# Mutations in a minibinder against an EthD domain-containing protein

The target is an EthD domain-containing protein.

Target sequence: MPKVLVLYKTPKSAEAFDKHYMTIHVPLAKKIPGLKSYDISRGPVNGPAGPTNIHLVATLVFDSMPALQAGMGSAEGKAAAGDLPNFADGGVDLYIFDTQDV

Starting binder sequence: DPNQRYDVVVQIIIRSPRGDVQIVISFFGLTRAEAERLFDEIRRDLRRFKRRAARRGAEVEFRILLSPRLTSEEYARVFEAFMDRIRELQ

Predicted starting complex, target first:
Amino acid sequence: MPKVLVLYKTPKSAEAFDKHYMTIHVPLAKKIPGLKSYDISRGPVNGPAGPTNIHLVATLVFDSMPALQAGMGSAEGKAAAGDLPNFADGGVDLYIFDTQDV
Amino acid sequence: DPNQRYDVVVQIIIRSPRGDVQIVISFFGLTRAEAERLFDEIRRDLRRFKRRAARRGAEVEFRILLSPRLTSEEYARVFEAFMDRIRELQ
Repeated sequence: MPKVLVLYKTPKSAEAFDKHYMTIHVPLAKKIPGLKSYDISRGPVNGPAGPTNIHLVATLVFDSMPALQAGMGSAEGKAAAGDLPNFADGGVDLYIFDTQDV
Repeated sequence: DPNQRYDVVVQIIIRSPRGDVQIVISFFGLTRAEAERLFDEIRRDLRRFKRRAARRGAEVEFRILLSPRLTSEEYARVFEAFMDRIRELQ
């Protein structure tokens, strides 16, 4: 099942980020058609050298690459993507890829 | 204008026998100096990455946009154009 992995970098204010994310961005993103699951990291995002510059990780899952492209290209997908500049002032990376079971 | 802020948006498409990956990297609200330095650094790094990937049979394409601050609508159009390009390259 293909995925959109979203890495939000450390914002200027974690409190402001979290308030906007949970109250505005999450409701927009939940409206994306074809979205099968949506979860976010809880607590610090760590690596082998300790804490990272990543504040929050989101994972969005779709049934197929066509479904992902249709959802992300929809009016709802554009609304969610367009919201990113409003709160992601530390920067944001999106990774889009397919998966296979192993 | 010292108060003018800039955004940098990077699209990377990696094609390999194992499948394709798209990466969109966005930096918002940079000073002019920060945006110019970041643009040059990313371009150098991606050109190097593209050469190394080619030796391993992977094709890399990338685009870098440096812009005055993008509105929500403008950013959404940039993202939409990136998604459309993936379809065109298939």

Every structure and every verdict on binding here comes from computation, not measurement.

## The pairing strand and the binder's C-terminus

The first mutant carries I25Q, and computed binding goes up sharply. Position 25 lies on the binder's second strand, which pairs with a target strand through backbone hydrogen bonds. Isoleucine rests against the target's D93, offering only hydrocarbon to a charged carboxylate. Glutamine keeps that contact and adds a hydrogen bond, so a polar side chain plausibly suits this spot better. Elsewhere, the binder's Q90 gains a hydrogen bond to the target's Q69, while its V21 loses contact with the target's F97. This mutant becomes the running best.

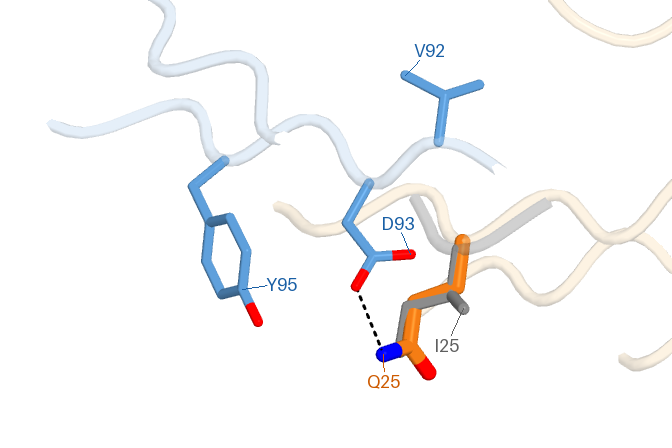
I25Q beside the target's V92, D93 and Y95, with the old side chain in gray, the new one in orange and target residues in blue. The close-ups each come from a single predicted structure, whose polar contacts are dashed; the discussion ignores those that don't recur across predictions.

Q90R, at the binder's last residue, leaves computed binding about level. The hydrogen bond to the target's Q69 disappears and arginine finds no lasting partner, though the binder's I86 now leans on Q69. Either that bond matters little or the new contact offsets its loss. Q90 stays.

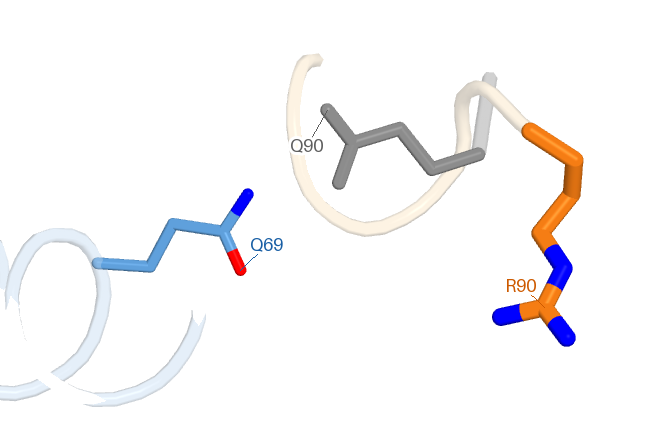
Q90R with the target's Q69.

Q90M also makes no appreciable predicted difference. Methionine trades the hydrogen bond for a nonpolar contact with the target's M65, and the binder's R87 settles against the target's Q69. The chain end seems to accept quite different chemistries, and the running best is unchanged.

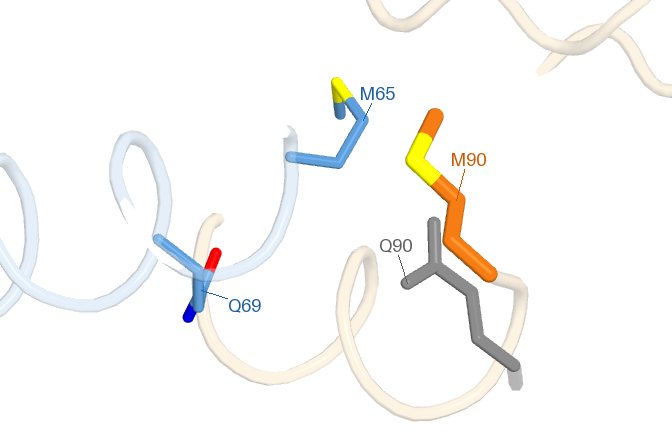
Q90M with the target's M65 and Q69.

Back on the second strand, D20E is computed to be neutral. Aspartate only grazes the target's I96, F97 and D98, and the longer glutamate just brushes I96 and F97. Keeping the same charge at so peripheral a site probably changes little, and D20 is retained.

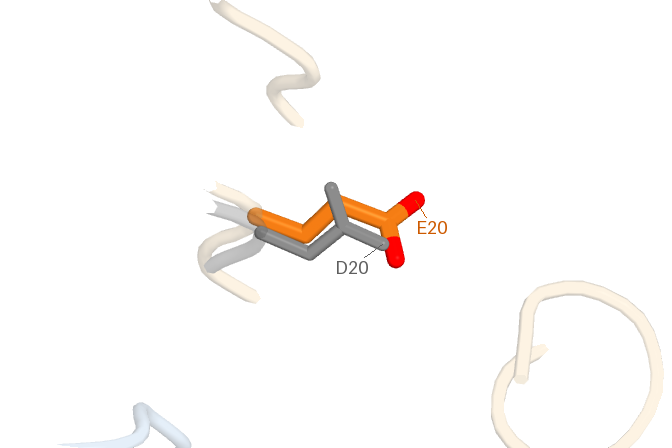
D20E, with no target residue near enough to be drawn.

## The second helix and its surroundings

S72Y, on the binder's second helix, brings a large predicted loss. Serine sits against the target's G82 and hydrogen-bonds both to that residue's backbone and to the target's N86. Tyrosine touches the target's A79 and G82 but makes neither bond. Glycine lets a neighboring helix come close, and a bulky ring probably cannot place its hydroxyl where the short serine does. The mutation is dropped.

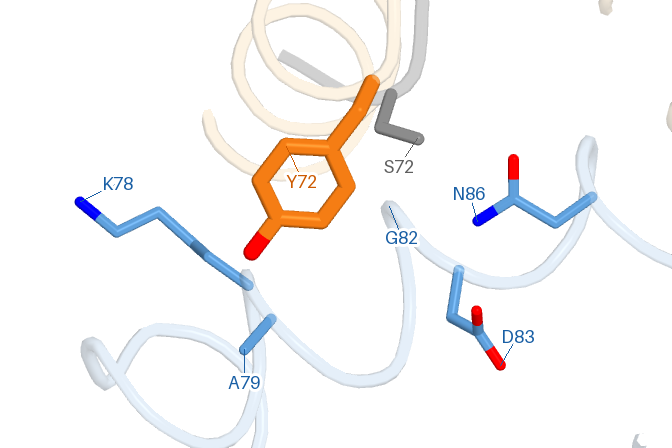
S72Y among the target's K78, A79, G82, D83 and N86.

With Q25Y, on the strand, computed binding holds steady. Tyrosine lies against the target's D93 without glutamine's hydrogen bond, and the bond between the binder's Q90 and the target's Q69 also goes. Neither bond therefore seems necessary for the advantage over isoleucine, which may instead come from removing a wholly nonpolar side chain from beside an acid. The running best keeps Q25.

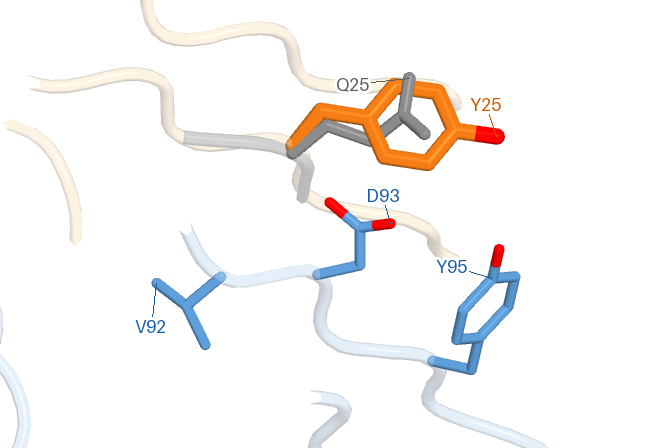
Q25Y beside the target's V92, D93 and Y95.

The helix mutation F79L gives neither a predicted gain nor a loss. Phenylalanine fits against a hydrophobic patch formed by the target's M72, A81 and L94, whereas the smaller leucine scarcely reaches A81. The binder's Q90 again loses its hydrogen bond. Giving up this packing might be expected to cost something, and the contacts do not explain why it does not. F79 remains.

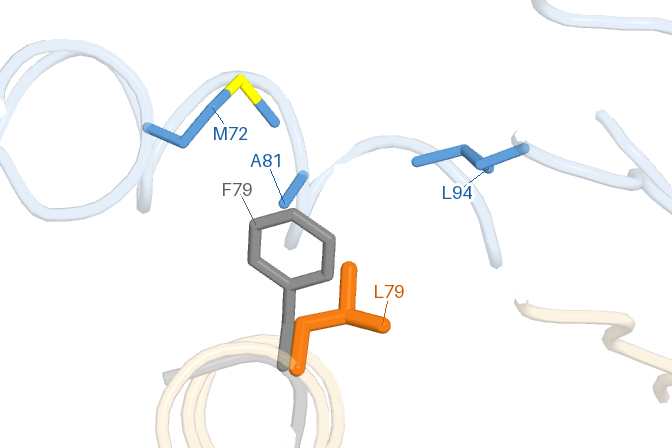
F79L with the target's M72, A81 and L94.

Next comes S72H, and computed binding goes down. Histidine touches the target's N86 and still hydrogen-bonds to it, but gives up both the packing and the backbone bond at the target's G82. The loss is smaller than with tyrosine, perhaps because one polar link survives. Both replacements are larger than serine and lack the G82 bond, which suggests that this close approach matters. S72 is kept.

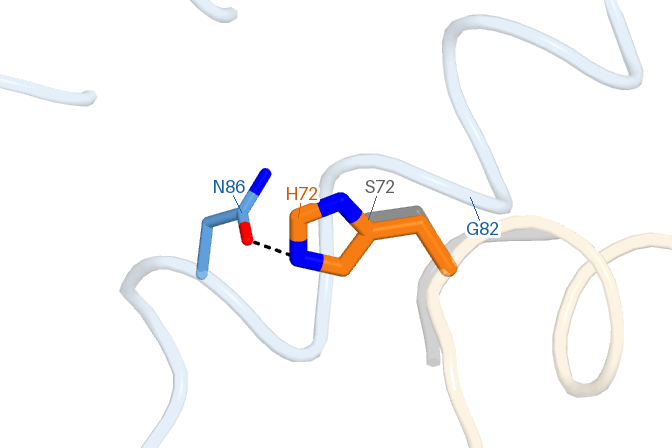
S72H with the target's G82 and N86.

L70K, in the loop leading into the helix, has essentially no effect on computed binding. Leucine makes only glancing contact with the target's P85, and lysine holds on to nothing consistently. The new charge can presumably stay in solvent. The mutation is not carried forward.

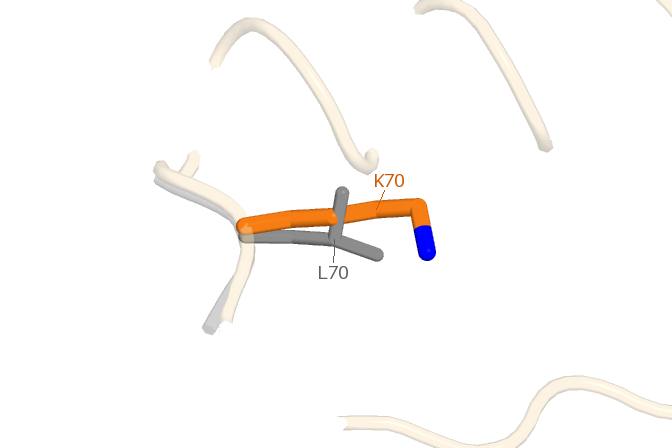
L70K, with no target residue close enough to appear.

E80W, farther along the helix, comes out about even in predicted binding. Glutamate lies against the target's K78 and forms a salt bridge with it. Tryptophan loses the charge pairing but still contacts K78, and it also reaches the target's G73, hydrogen-bonding to its backbone. One set of interactions may simply replace the other, and E80 stays.

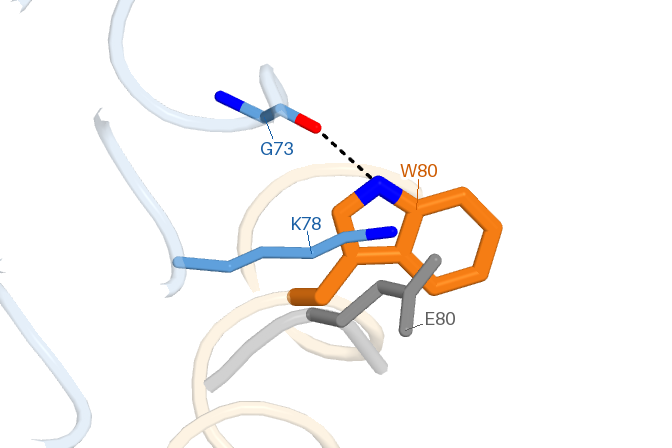
E80W with the target's G73 and K78.

## The strand pair and the adjoining hydrophobic surface

V24F, in the middle of the binder's second strand, is computed to be favorable. Valine and phenylalanine make the same backbone hydrogen bond with the target's L94, and the ring adds no steady target contact, so the local contacts do not explain the gain. The new contact is elsewhere, between the binder's I86 and the target's Q69. The larger side chain might adjust how the binder's helix sits against its strand, but that is conjecture. The running best now carries V24F/I25Q.

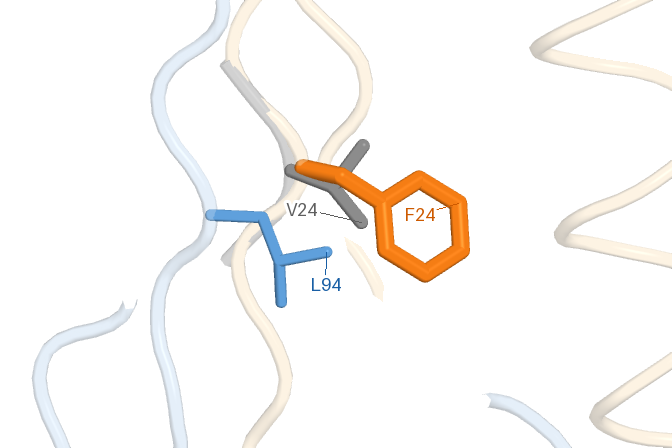
V24F with the target's L94.

On this background, F79Y leaves computed binding where it is. Tyrosine keeps the contacts with the target's M72 and A81, hydrogen-bonds to the M72 backbone, and touches the target's K78 instead of L94. A hydroxyl must shed water to bond at an interface, which may cancel the benefit. The running best retains F79.

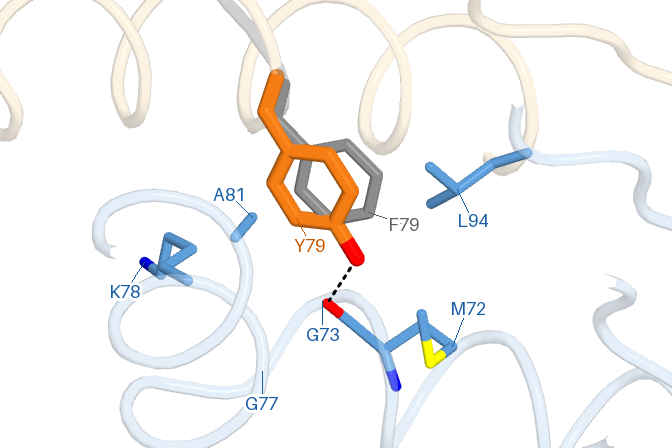
F79Y among the target's M72, G73, G77, K78, A81 and L94.

Q25R is predicted to be neutral as well. Arginine still lies along the target's D93 and replaces glutamine's hydrogen bond with a salt bridge, but it also brings its positive charge near the target's K9. Attraction and repulsion may roughly balance, so an acid's neighbors deserve a look whenever a salt bridge seems attractive. Q25 stays.

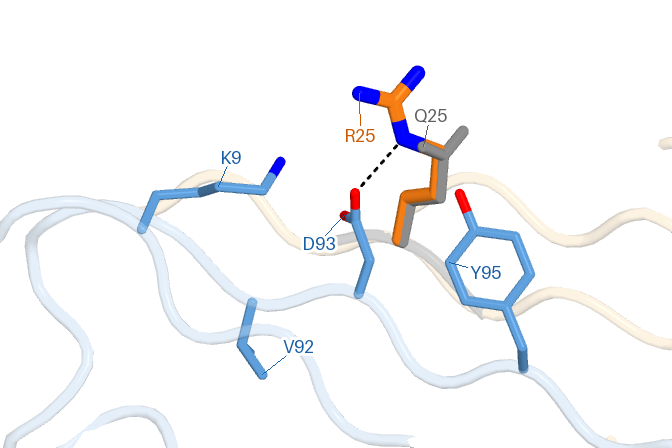
Q25R with the target's K9, V92, D93 and Y95.

F28S, toward the end of the strand, produces a predicted loss. Phenylalanine nestles among the target's L84, P85, A88 and V92, while serine only skims A88 and D89. A small polar group probably leaves this hydrophobic patch uncovered. The binder's F24 gains packing against the target's L94, evidently without making up the difference, and F28 is kept.

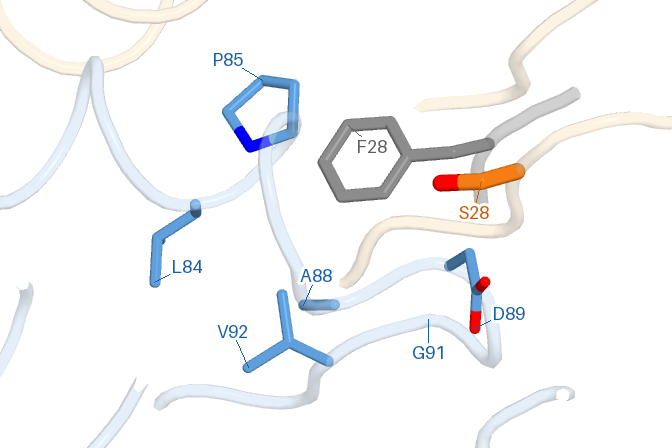
F28S among the target's L84, P85, A88, D89, G91 and V92.

With Q25N, computed binding is much the same. The shorter amide touches the target's D93 without hydrogen-bonding to it, and the binder's F24 again comes to rest on the target's L94. Tyrosine, arginine and asparagine each match glutamine, which points to a general preference for a polar group over isoleucine's branched hydrocarbon. The running best is unchanged.

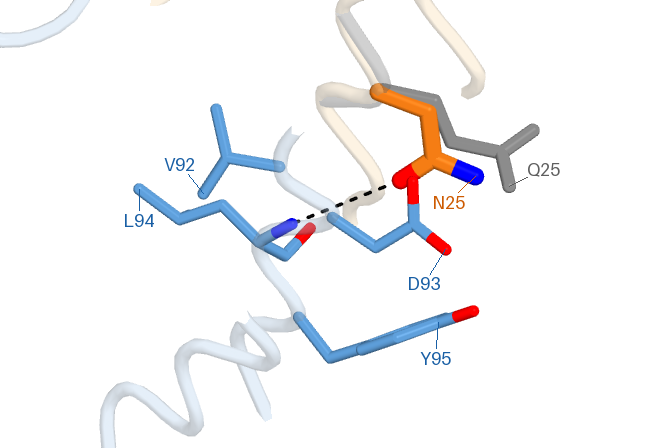
Q25N beside the target's V92, D93, L94 and Y95.

I23R, on the same strand, is computed to be strongly unfavorable. Isoleucine lies against the ring of the target's Y95, and its β-branched shape suits a strand. The arginine mutant cannot be placed reliably on the target, so there are no new contacts to interpret. A flexible, charged side chain may forfeit the hydrophobic contact and unsettle the strand pairing. I23 stays.

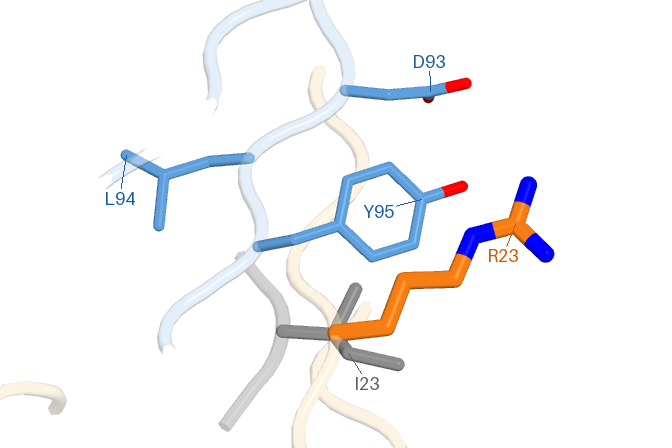
I23R with the target's D93, L94 and Y95.

## The whole interface

The best design overall is V24F/I25Q, with a large predicted gain over the start and a confidently modelled interface.

Its sequence: DPNQRYDVVVQIIIRSPRGDVQIFQSFFGLTRAEAERLFDEIRRDLRRFKRRAARRGAEVEFRILLSPRLTSEEYARVFEAFMDRIRELQ

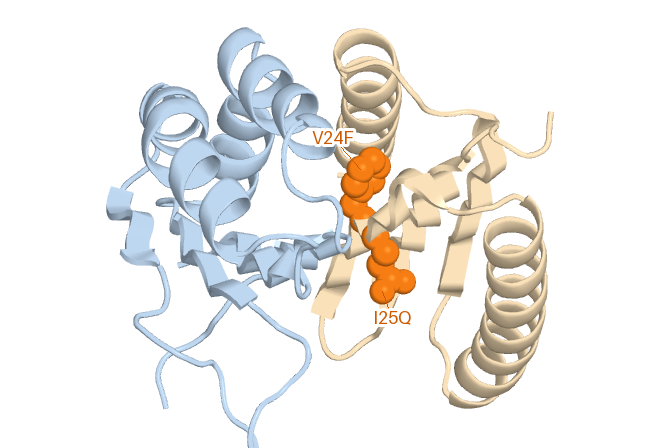
The final complex, with the target in pale blue, the binder in pale orange and the side chains changed by V24F/I25Q as orange spheres.

The predictions favor a binder that pairs a strand with the target's and lays a helix alongside. Binder positions 22, 24 and 26 make backbone hydrogen bonds to the target's I96, L94 and V92, respectively. Along that strand, the preferred side chains are hydrophobic I23 against the target's Y95, phenylalanine over valine at 24, one bearing a polar group at 25 beside the target's D93, and a large hydrophobe such as F28 on the patch around the target's L84 and V92.

On the helix, the predictions favor small, polar S72, bonded to the target's G82 backbone and N86. The binder's Y75, F79 and M83 cover largely nonpolar target surface, although 75 and 83 are untested and 79 also accepts leucine or tyrosine. Binder positions 20, 70, 80 and 90 tolerate the replacements tried. The choices to avoid, by these predictions, are arginine at 23, isoleucine at 25, a small polar residue at 28 and a bulky ring at 72.